# Side-chain preferences of a minibinder against ribosome-recycling factor

Ribosome-recycling factor helps disassemble the ribosome once translation has ended. The site considered here combines a helix, bearing both charged and nonpolar side chains, with neighbouring loops rich in leucine and proline.

Target sequence: MNVSKTEQDMRKAIEATAGNFATIRTGRASTSLLDRINVEYYGQPTPLKTLATITTPDASTVLIQPYDPSSLRLIEKTILESDLGLPPSNDGKTIRLNIPPLTAERRKDLVKVLRNLAEEGRVAVRNIRRHAIDEVRKEEKDAKVSEDEARRLQDEVQKLTDKSIQQIEKLFEAKEKEITTV

The binder is a three-helix protein of 64 residues.

Starting sequence: SLFEEFAEAMNDFQRQDAIDRMEGFIRFLYDDMEDYEPGSEEWNKDLAFVRKLQRKIEILKALM

This is the structural model for those sequences.
């Protein structure tokens, strides 16, 4: 049994859980909404974020200020055509997106999904613990480690498990707060 | 889709405003298409864009 391998496997489970949480959109204005938008700028697919200053002055607003004023209409068209699809407003200088807030009912549904993903992450960590404990018990039975060493290794694995579960809890609480904060 | 999630979050005033703006852009696209030969690459691109906007309008109307 390799405690370093067990720790690495638990870290991977936490990273996978964090990745699953990241797929849940909170409904708040964020510059990340535009990360995947490419504008055909002089015939070349160009990331929007390289062509404009993008800011979020509040939770419902994304502002886009093109570095090149002549690209304003092109950027507007690209946004409207995209999966984002919100009709932008254009004052001749700046493009504004109004991001509708999530309803209370939708927020409640998203927290339920988040809770299920967190439980899946905790189950993955507990499975890693179980495999590590089983391996230590086999090594003790085969006289490869002493009873005292087996106890020490099991205690280390349990400490890693508790820490990993706590990390998943912290990730869940942070994401839940993002979803439920108006 | 992302648009569908935002459409569900809107109230009916916001949905109607979005519909009105998309209908305005469709009129612009049809006007623009008059300058192209039917079936050309430019004409097909604008028509595809019109169809995307019409689909989004249907989604918004269905939620009202």
């Amino acid at each position: 049994m390799n405690v370093s391998k067990t720790e690495q496997d638990m870290r991977k489970a936490i990273e996978a859980t964090a990745g699953n949480f990241a797929t849940i959109r909170t409904g708040r204005a964020s510059t990340s909404l535009l990360d995947r938008i490419n504008v055909e700028y002089y015939g070349q697919p160009t990331p929007l974020k390289t062509l404009a200053t993008i800011t979020t002055p509040d939770a419902s607003t994304v502002l886009i200020q093109p570095y090149d004023p002549s690209s304003l209409r092109l950027i507007e068209k690209t946004i409207l055509e995209s999966d984002l699809g919100l009709p932008p407003s254009n004052d001749g200088k700046t493009i504004r997106l109004n991001i509708p807030p999530l309803t209370a009912e939708r927020r409640k549904d998203l927290v339920k999904v988040l809770r299920n993903l967190a439980e899946e992450g905790r189950v993955a960590v507990r499975n890693i613990r179980r495999h590590a404990i089983d391996e230590v018990r086999k090594e003790e039975k085969d006289a490869k480690v002493s009873e005292d060493e087996a106890r020490r290794l099991q205690d280390e694995v349990q400490k890693l498990t508790d820490k990993s579960i706590q990390q998943i809890e912290k990730l869940f609480e942070a994401k839940e707060k993002e979803i439920t904060t108006v | 889709s992302l648009f569908e999630e935002f459409a569900e979050a809107m109230n009916d005033f916001q949905r109607q405003d979005a519909i009105d703006r998309m209908e305005g852009f469709i009129r612009f696209l049809y006007d623009d298409m008059e300058d192209y030969e039917p079936g050309s690459e430019e004409w097909n691109k604008d028509l595809a864009f019109v169809r995307k906007l019409q689909r989004k309008i249907e989604i918004l109307k269905a939620l009202m």

All structures and effects on binding described here are computed rather than measured, and reflect how a predictive model judges the interface. Each mutant is made from and compared with the template, the best design up to that point. Mutations are always in the binder.

## The first helix and the flanking contacts

In the starting design, helix 1 lies against the target's loops, while helices 2 and 3 meet around target Leu80.

Mutating Leu2 to Asn gives a large predicted loss. Leucine rests against target Arg25, Asp83 and Leu84, whereas asparagine only grazes Asp83, and the binder's Phe3 and Phe6 also give up nonpolar contacts. In this background, leucine probably helps hold a hydrophobic cluster together.

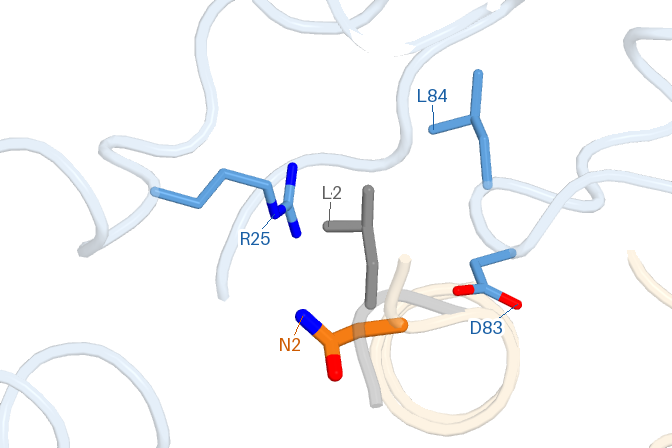
Leu2 to Asn beside target Arg25, Asp83 and Leu84, with the old side chain gray, the new one orange and target residues blue. Only one of the repeated predictions is pictured each time, with dashes for its possible hydrogen bonds; some don't hold up in repeat predictions, and the text doesn't count them.

Combining Phe3 to Leu, Phe6 to Ile, Phe49 to Tyr and Lys52 to Ser is expected to hurt severely. In the template, Phe6 sits among target Leu33, Leu84, Leu86, Ile99 and Pro100, and Lys52 pairs with target Glu81. Smaller side chains may forfeit these interactions, but the mutant cannot be placed reliably and no single mutation can be blamed.

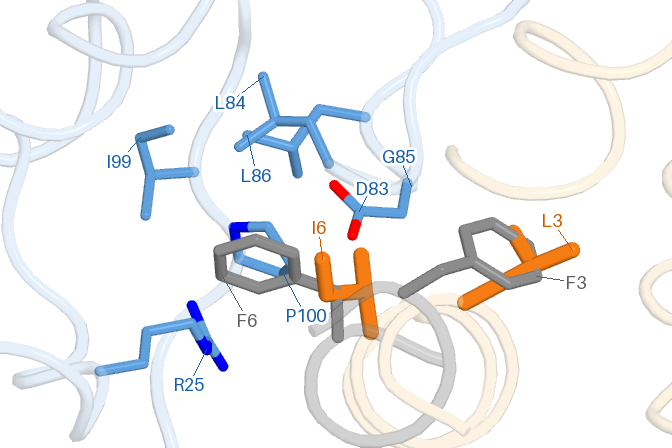
Phe6 to Ile and Phe3 to Leu near target Leu84, Gly85, Leu86 and Pro100.

A large predicted loss follows from Phe6 to Met, Ala9 to Met, Phe49 to Trp and Leu53 to Gln. These alter both the loop-facing surface and two side chains that cover target Leu80. With no dependable model of the complex, their effects remain unresolved.

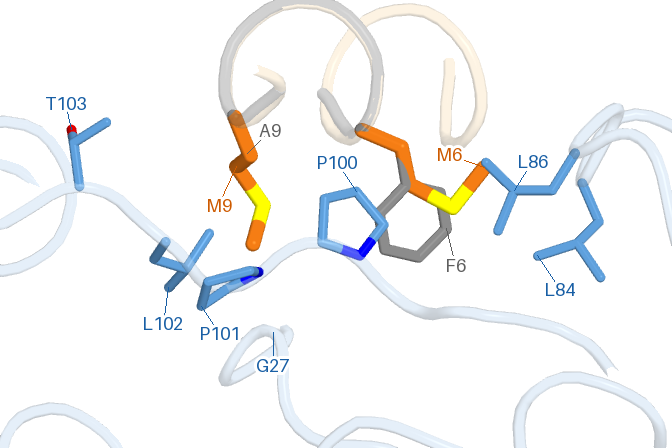
Phe6 to Met and Ala9 to Met, laid onto the template's pose, near target Leu84, Leu86, Pro100 and Leu102.

Lys56 to Phe is expected to hurt greatly. The lysine donates hydrogen bonds to the backbone of target Leu80 and Ser82, and the mutant has no well-defined binding position. A rigid nonpolar ring presumably suits this polar spot poorly.

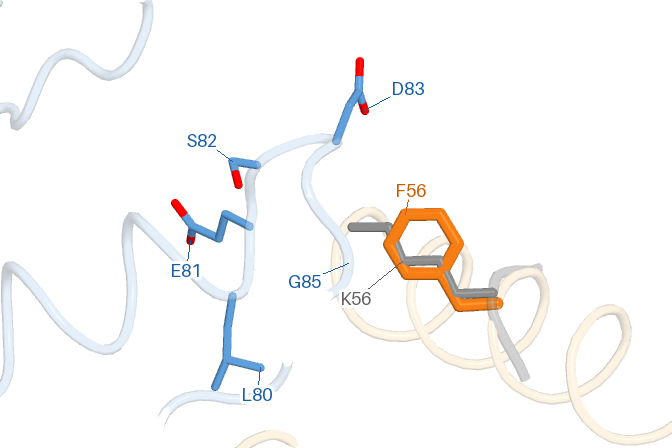
Lys56 to Phe beside target Leu80, Glu81 and Ser82.

Together, Glu5 to Gln, Arg21 to Leu, Phe49 to Met and Lys52 to Ile bring a predicted loss. Salt bridges to target Arg25 and Glu81 disappear, as do a hydrogen bond to the backbone of target Pro87 and the contact of position 49 with target Leu80. Gln5 finds backbone partners at target Thr23 and Arg25, and binder Glu8 pairs with target Arg106, but these apparently do not compensate.

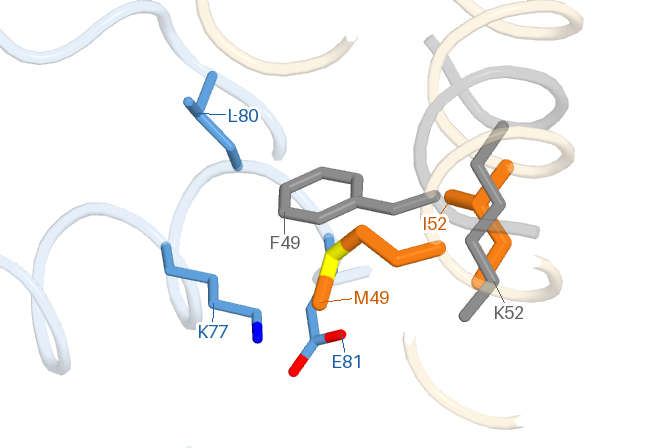
Phe49 to Met and Lys52 to Ile against target Lys77, Leu80 and Glu81.

Leu2 to Met leaves predicted binding essentially unchanged, and the template is kept. Methionine retains the contact with target Leu84 but not those with Arg25 and Asp83, suggesting that Leu84 is the more important partner in this background.

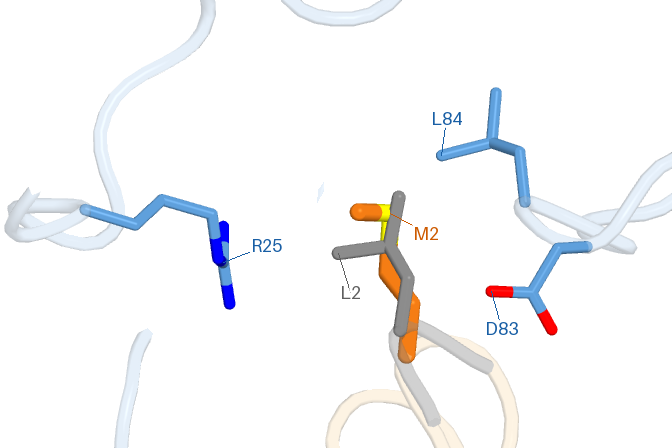
Leu2 to Met beside target Arg25, Asp83 and Leu84.

For Glu5 to Tyr, the prediction is a large loss. Tyrosine cannot reproduce the salt bridge to target Arg25, and the mutant's placement becomes uncertain. The starting arrangement of helix 1 may depend on that charge pair.

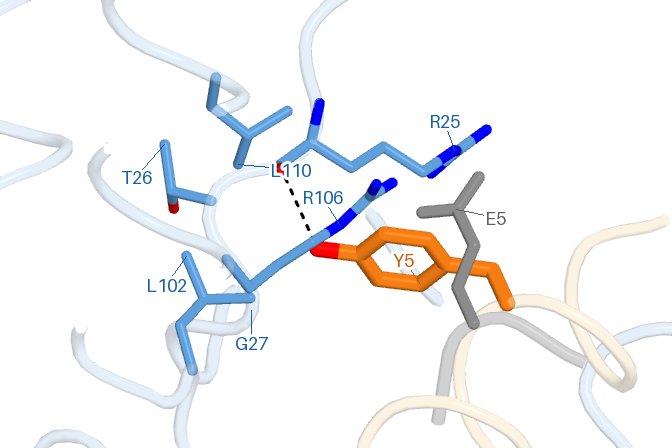
Glu5 to Tyr near target Arg25, Leu102 and Arg106.

Combining Leu2 to Asn, Glu5 to Phe, Phe6 to Tyr and Ala9 to Leu gives a predicted gain, and this mutant becomes the template. Asn2 hydrogen-bonds to target Arg25 and the Asp83 backbone. Phe5 trades the salt bridge for packing against target Arg25, Leu102 and Arg106, and Tyr6 lies on target Gly85, Leu86 and Pro100. Leu9 covers target Pro100 and Leu102, where alanine scarcely reached the surface, while binder Phe3 loses its backbone hydrogen bond to target Asp83.

Asn2 alone, and an aromatic residue alone at position 5, are each expected to hurt, so context matters. New nonpolar packing around target Leu102 may relieve the dependence on Leu84, although the gain can only be assigned to the group.

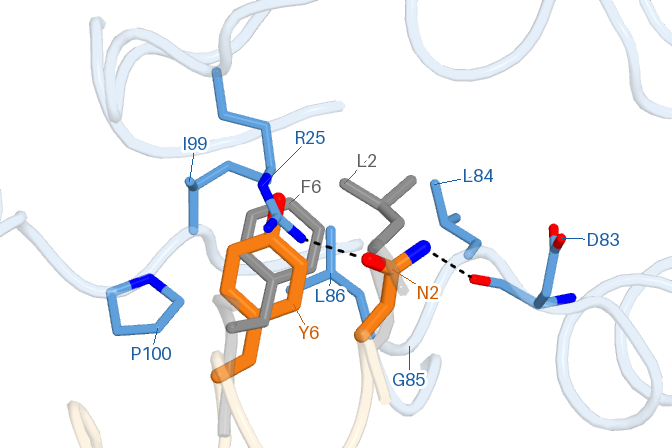
Phe6 to Tyr and Leu2 to Asn near target Arg25, Asp83, Gly85, Leu86 and Pro100.

The mutant carrying Asn2 to Phe, Ala18 to Met, Phe25 to Ile and Glu41 to Pro shows a large predicted loss. It removes the side-chain hydrogen bonding of Asn2, enlarges a residue facing target Pro87, and replaces a ring spanning target Arg73, Glu76, Lys77 and Leu80. Proline may also disturb helix 3. No reliable complex emerges to distinguish these possibilities.

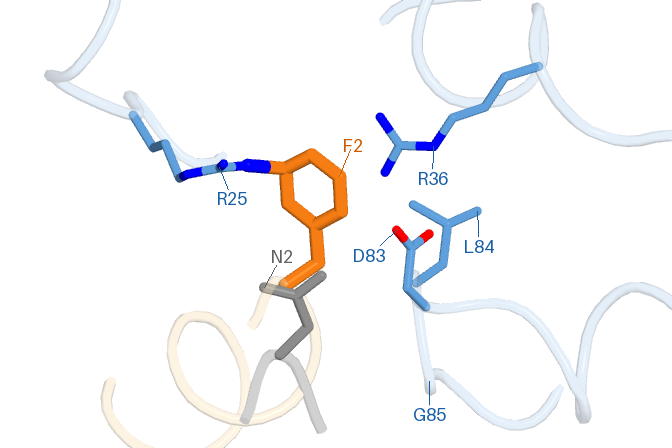
Asn2 to Phe near target Arg25, Asp83 and Leu84.

## The third helix opposite target Leu80 and Glu81

Leu53 to Asn is expected to hurt considerably. Leucine only brushes target Leu80 in this template, and asparagine makes no lasting contact, so the direct change explains little. Elsewhere, binder Phe25 and Phe28 change partners and binder Asp46 loses its salt bridge to target Lys77, hinting that Leu53 supports the packing of helices 2 and 3.

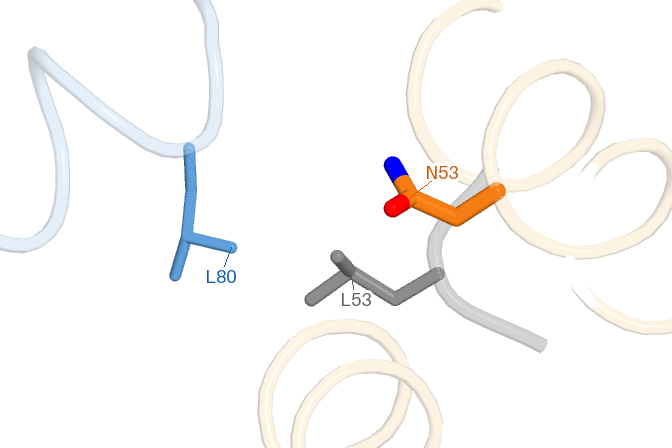
Leu53 to Asn opposite target Leu80.

Phe49 to Leu is expected to help and is carried into the template. Leucine meets the same target residues as the ring: Lys77, Leu80 and Glu81. Binder Leu53 now settles against target Leu80, although Lys56 loses its hydrogen bond to that residue's backbone. The smaller nonpolar side chain may let the helices fit more closely.

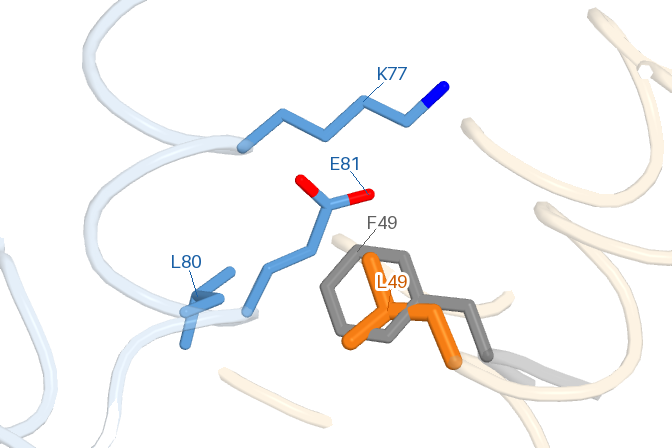
Phe49 to Leu against target Lys77, Leu80 and Glu81.

Met10 to Glu, Lys45 to Arg, Lys52 to Gly and Leu53 to Phe together produce a large predicted loss. The mutant has no trustworthy docked position. Possible causes include a charge where methionine covered target Pro87 and Pro100, a helix-weakening glycine, and crowding at target Leu80.

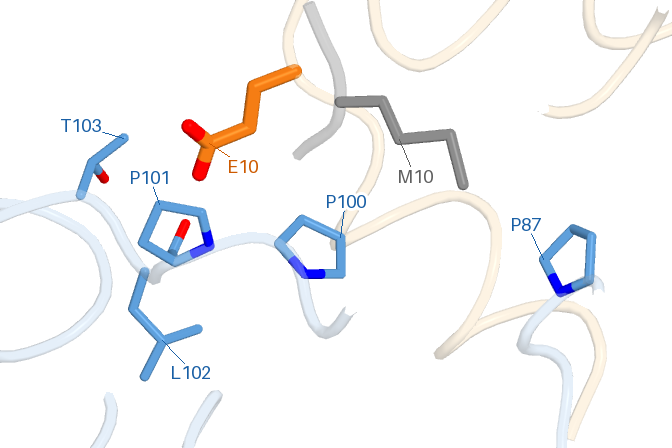
Met10 to Glu, laid onto the template's pose, near target Pro87 and Pro100.

Lys52 to Ser is predicted to be neutral and is not adopted. In this template the lysine hydrogen-bonds to the backbone of target Glu81. Serine has no persistent partner on the target, so that bond appears dispensable.

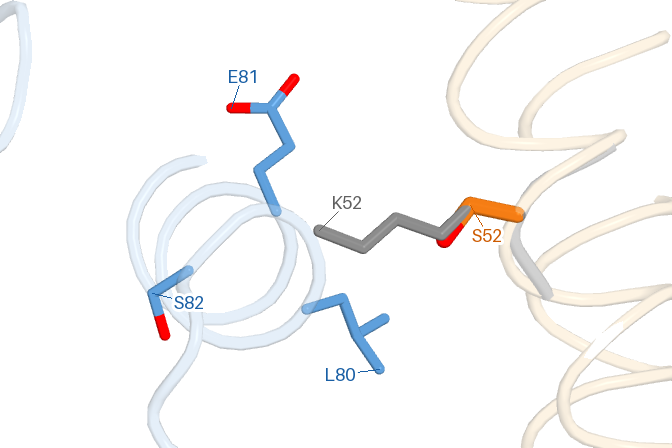
Lys52 to Ser near target Leu80, Glu81 and Ser82.

## The second helix and the polar rim

Met22 to Tyr makes little predicted difference, and methionine stays. Unlike methionine in this template, the ring reaches target Leu80 and Pro87, but binder Leu53 loses its hold on Leu80. One contact may simply replace another.

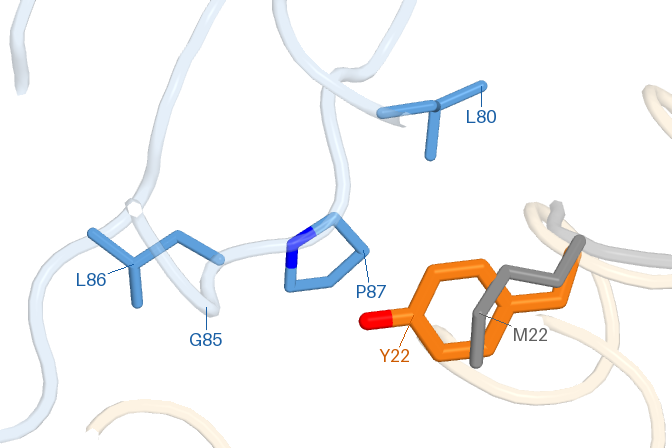
Met22 to Tyr near target Leu80 and Pro87.

With Arg21 to Tyr, predicted binding is about level and the template stands. Arginine hydrogen-bonds to the backbone of target Pro87 and Pro88. Tyrosine bonds to target Glu76 instead and adds contact with Leu80, while still lying against Pro88 and Ser89. The two arrangements seem comparable.

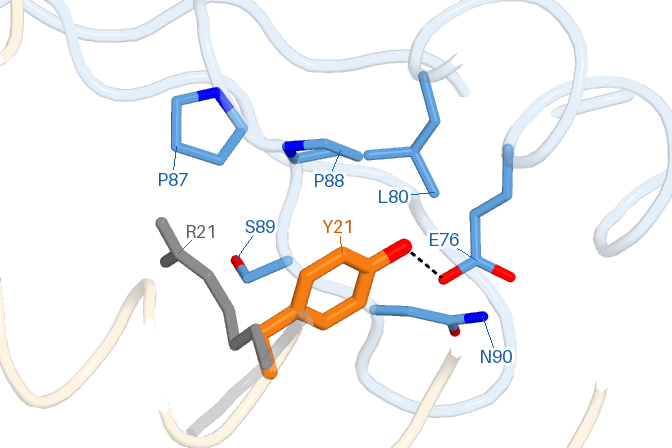
Arg21 to Tyr among target Glu76, Leu80, Pro87, Pro88 and Ser89.

Lys45 to Arg is expected neither to help nor to hurt, and is not retained. Lysine hardly reaches target Glu81, whereas arginine forms a salt bridge with it. It also approaches target Lys77, whose like charge may cancel the benefit.

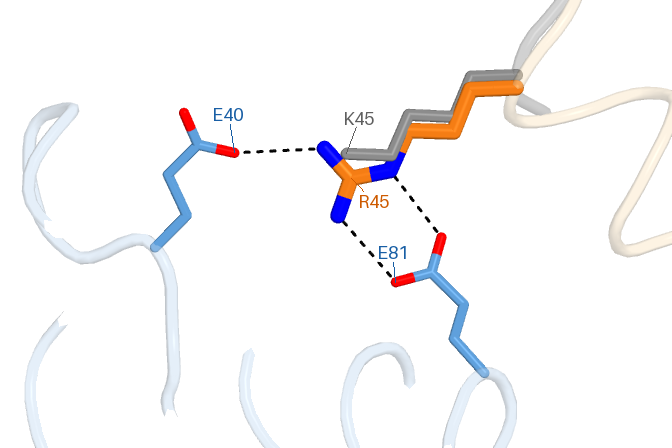
Lys45 to Arg with target Glu40 and Glu81.

Lys56 to Arg brings no appreciable predicted change, so lysine remains. Both side chains only skim target Leu80 and Ser82, and a new contact between binder Phe3 and target Pro87 brings no evident benefit. Given the earlier phenylalanine result, flexibility and polarity may matter more here than any particular hydrogen bond.

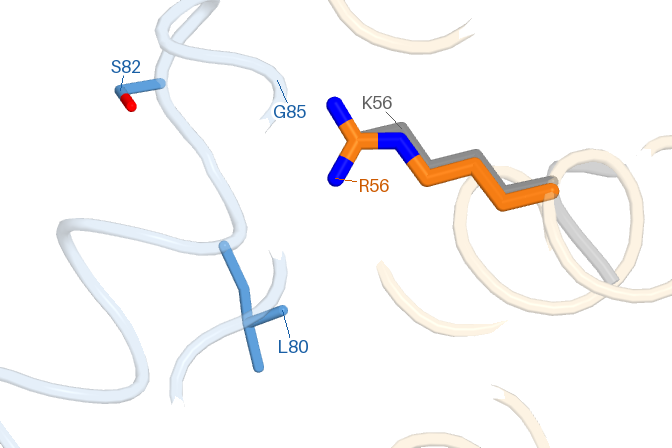
Lys56 to Arg near target Leu80, Ser82 and Gly85.

## The interface as a whole

The best design carries Leu2 to Asn, Glu5 to Phe, Phe6 to Tyr, Ala9 to Leu and Phe49 to Leu. It shows a large predicted gain over the start, and its interface is modelled with confidence.

Final sequence: SNFEFYAELMNDFQRQDAIDRMEGFIRFLYDDMEDYEPGSEEWNKDLALVRKLQRKIEILKALM

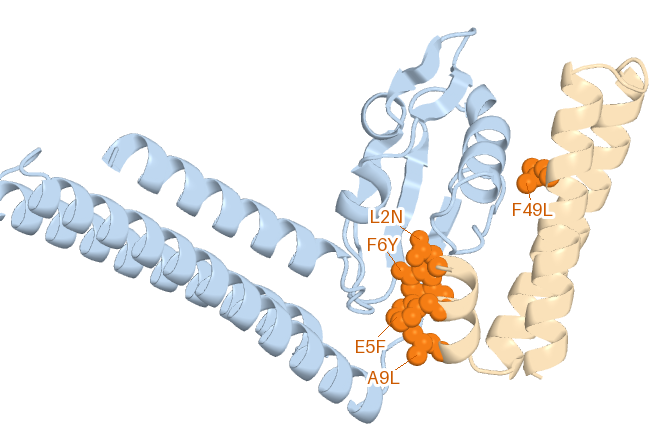
The final complex, with the target pale blue, the binder pale orange and side chains that differ from the start as orange spheres.

The predictions favor a binder that covers two largely nonpolar patches. On the target's loops, from Gly85 to Pro87 and at Pro100 and Leu102, they favor aromatic residues at binder positions 3, 5 and 6 and aliphatic ones at 9 and 10, with Asn2 bonding to the backbone of target Asp83. The mutations at 2, 5, 6 and 9 are supported only as a set. Around target Lys77 and Leu80, the favored design places a ring at binder position 25 and leucines at 29, 49 and 53, with Asp46 supplying a complementary charge.

The rim is more permissive, accepting Tyr at binder position 21 or 22, Arg at 45 or 56, and Ser at 52, each without predicted gain. The predictions argue against a small polar residue at 53, a nonpolar ring at 56, and removing the nonpolar side chain at 2 or the charge at 5 without reshaping the neighbouring face of helix 1.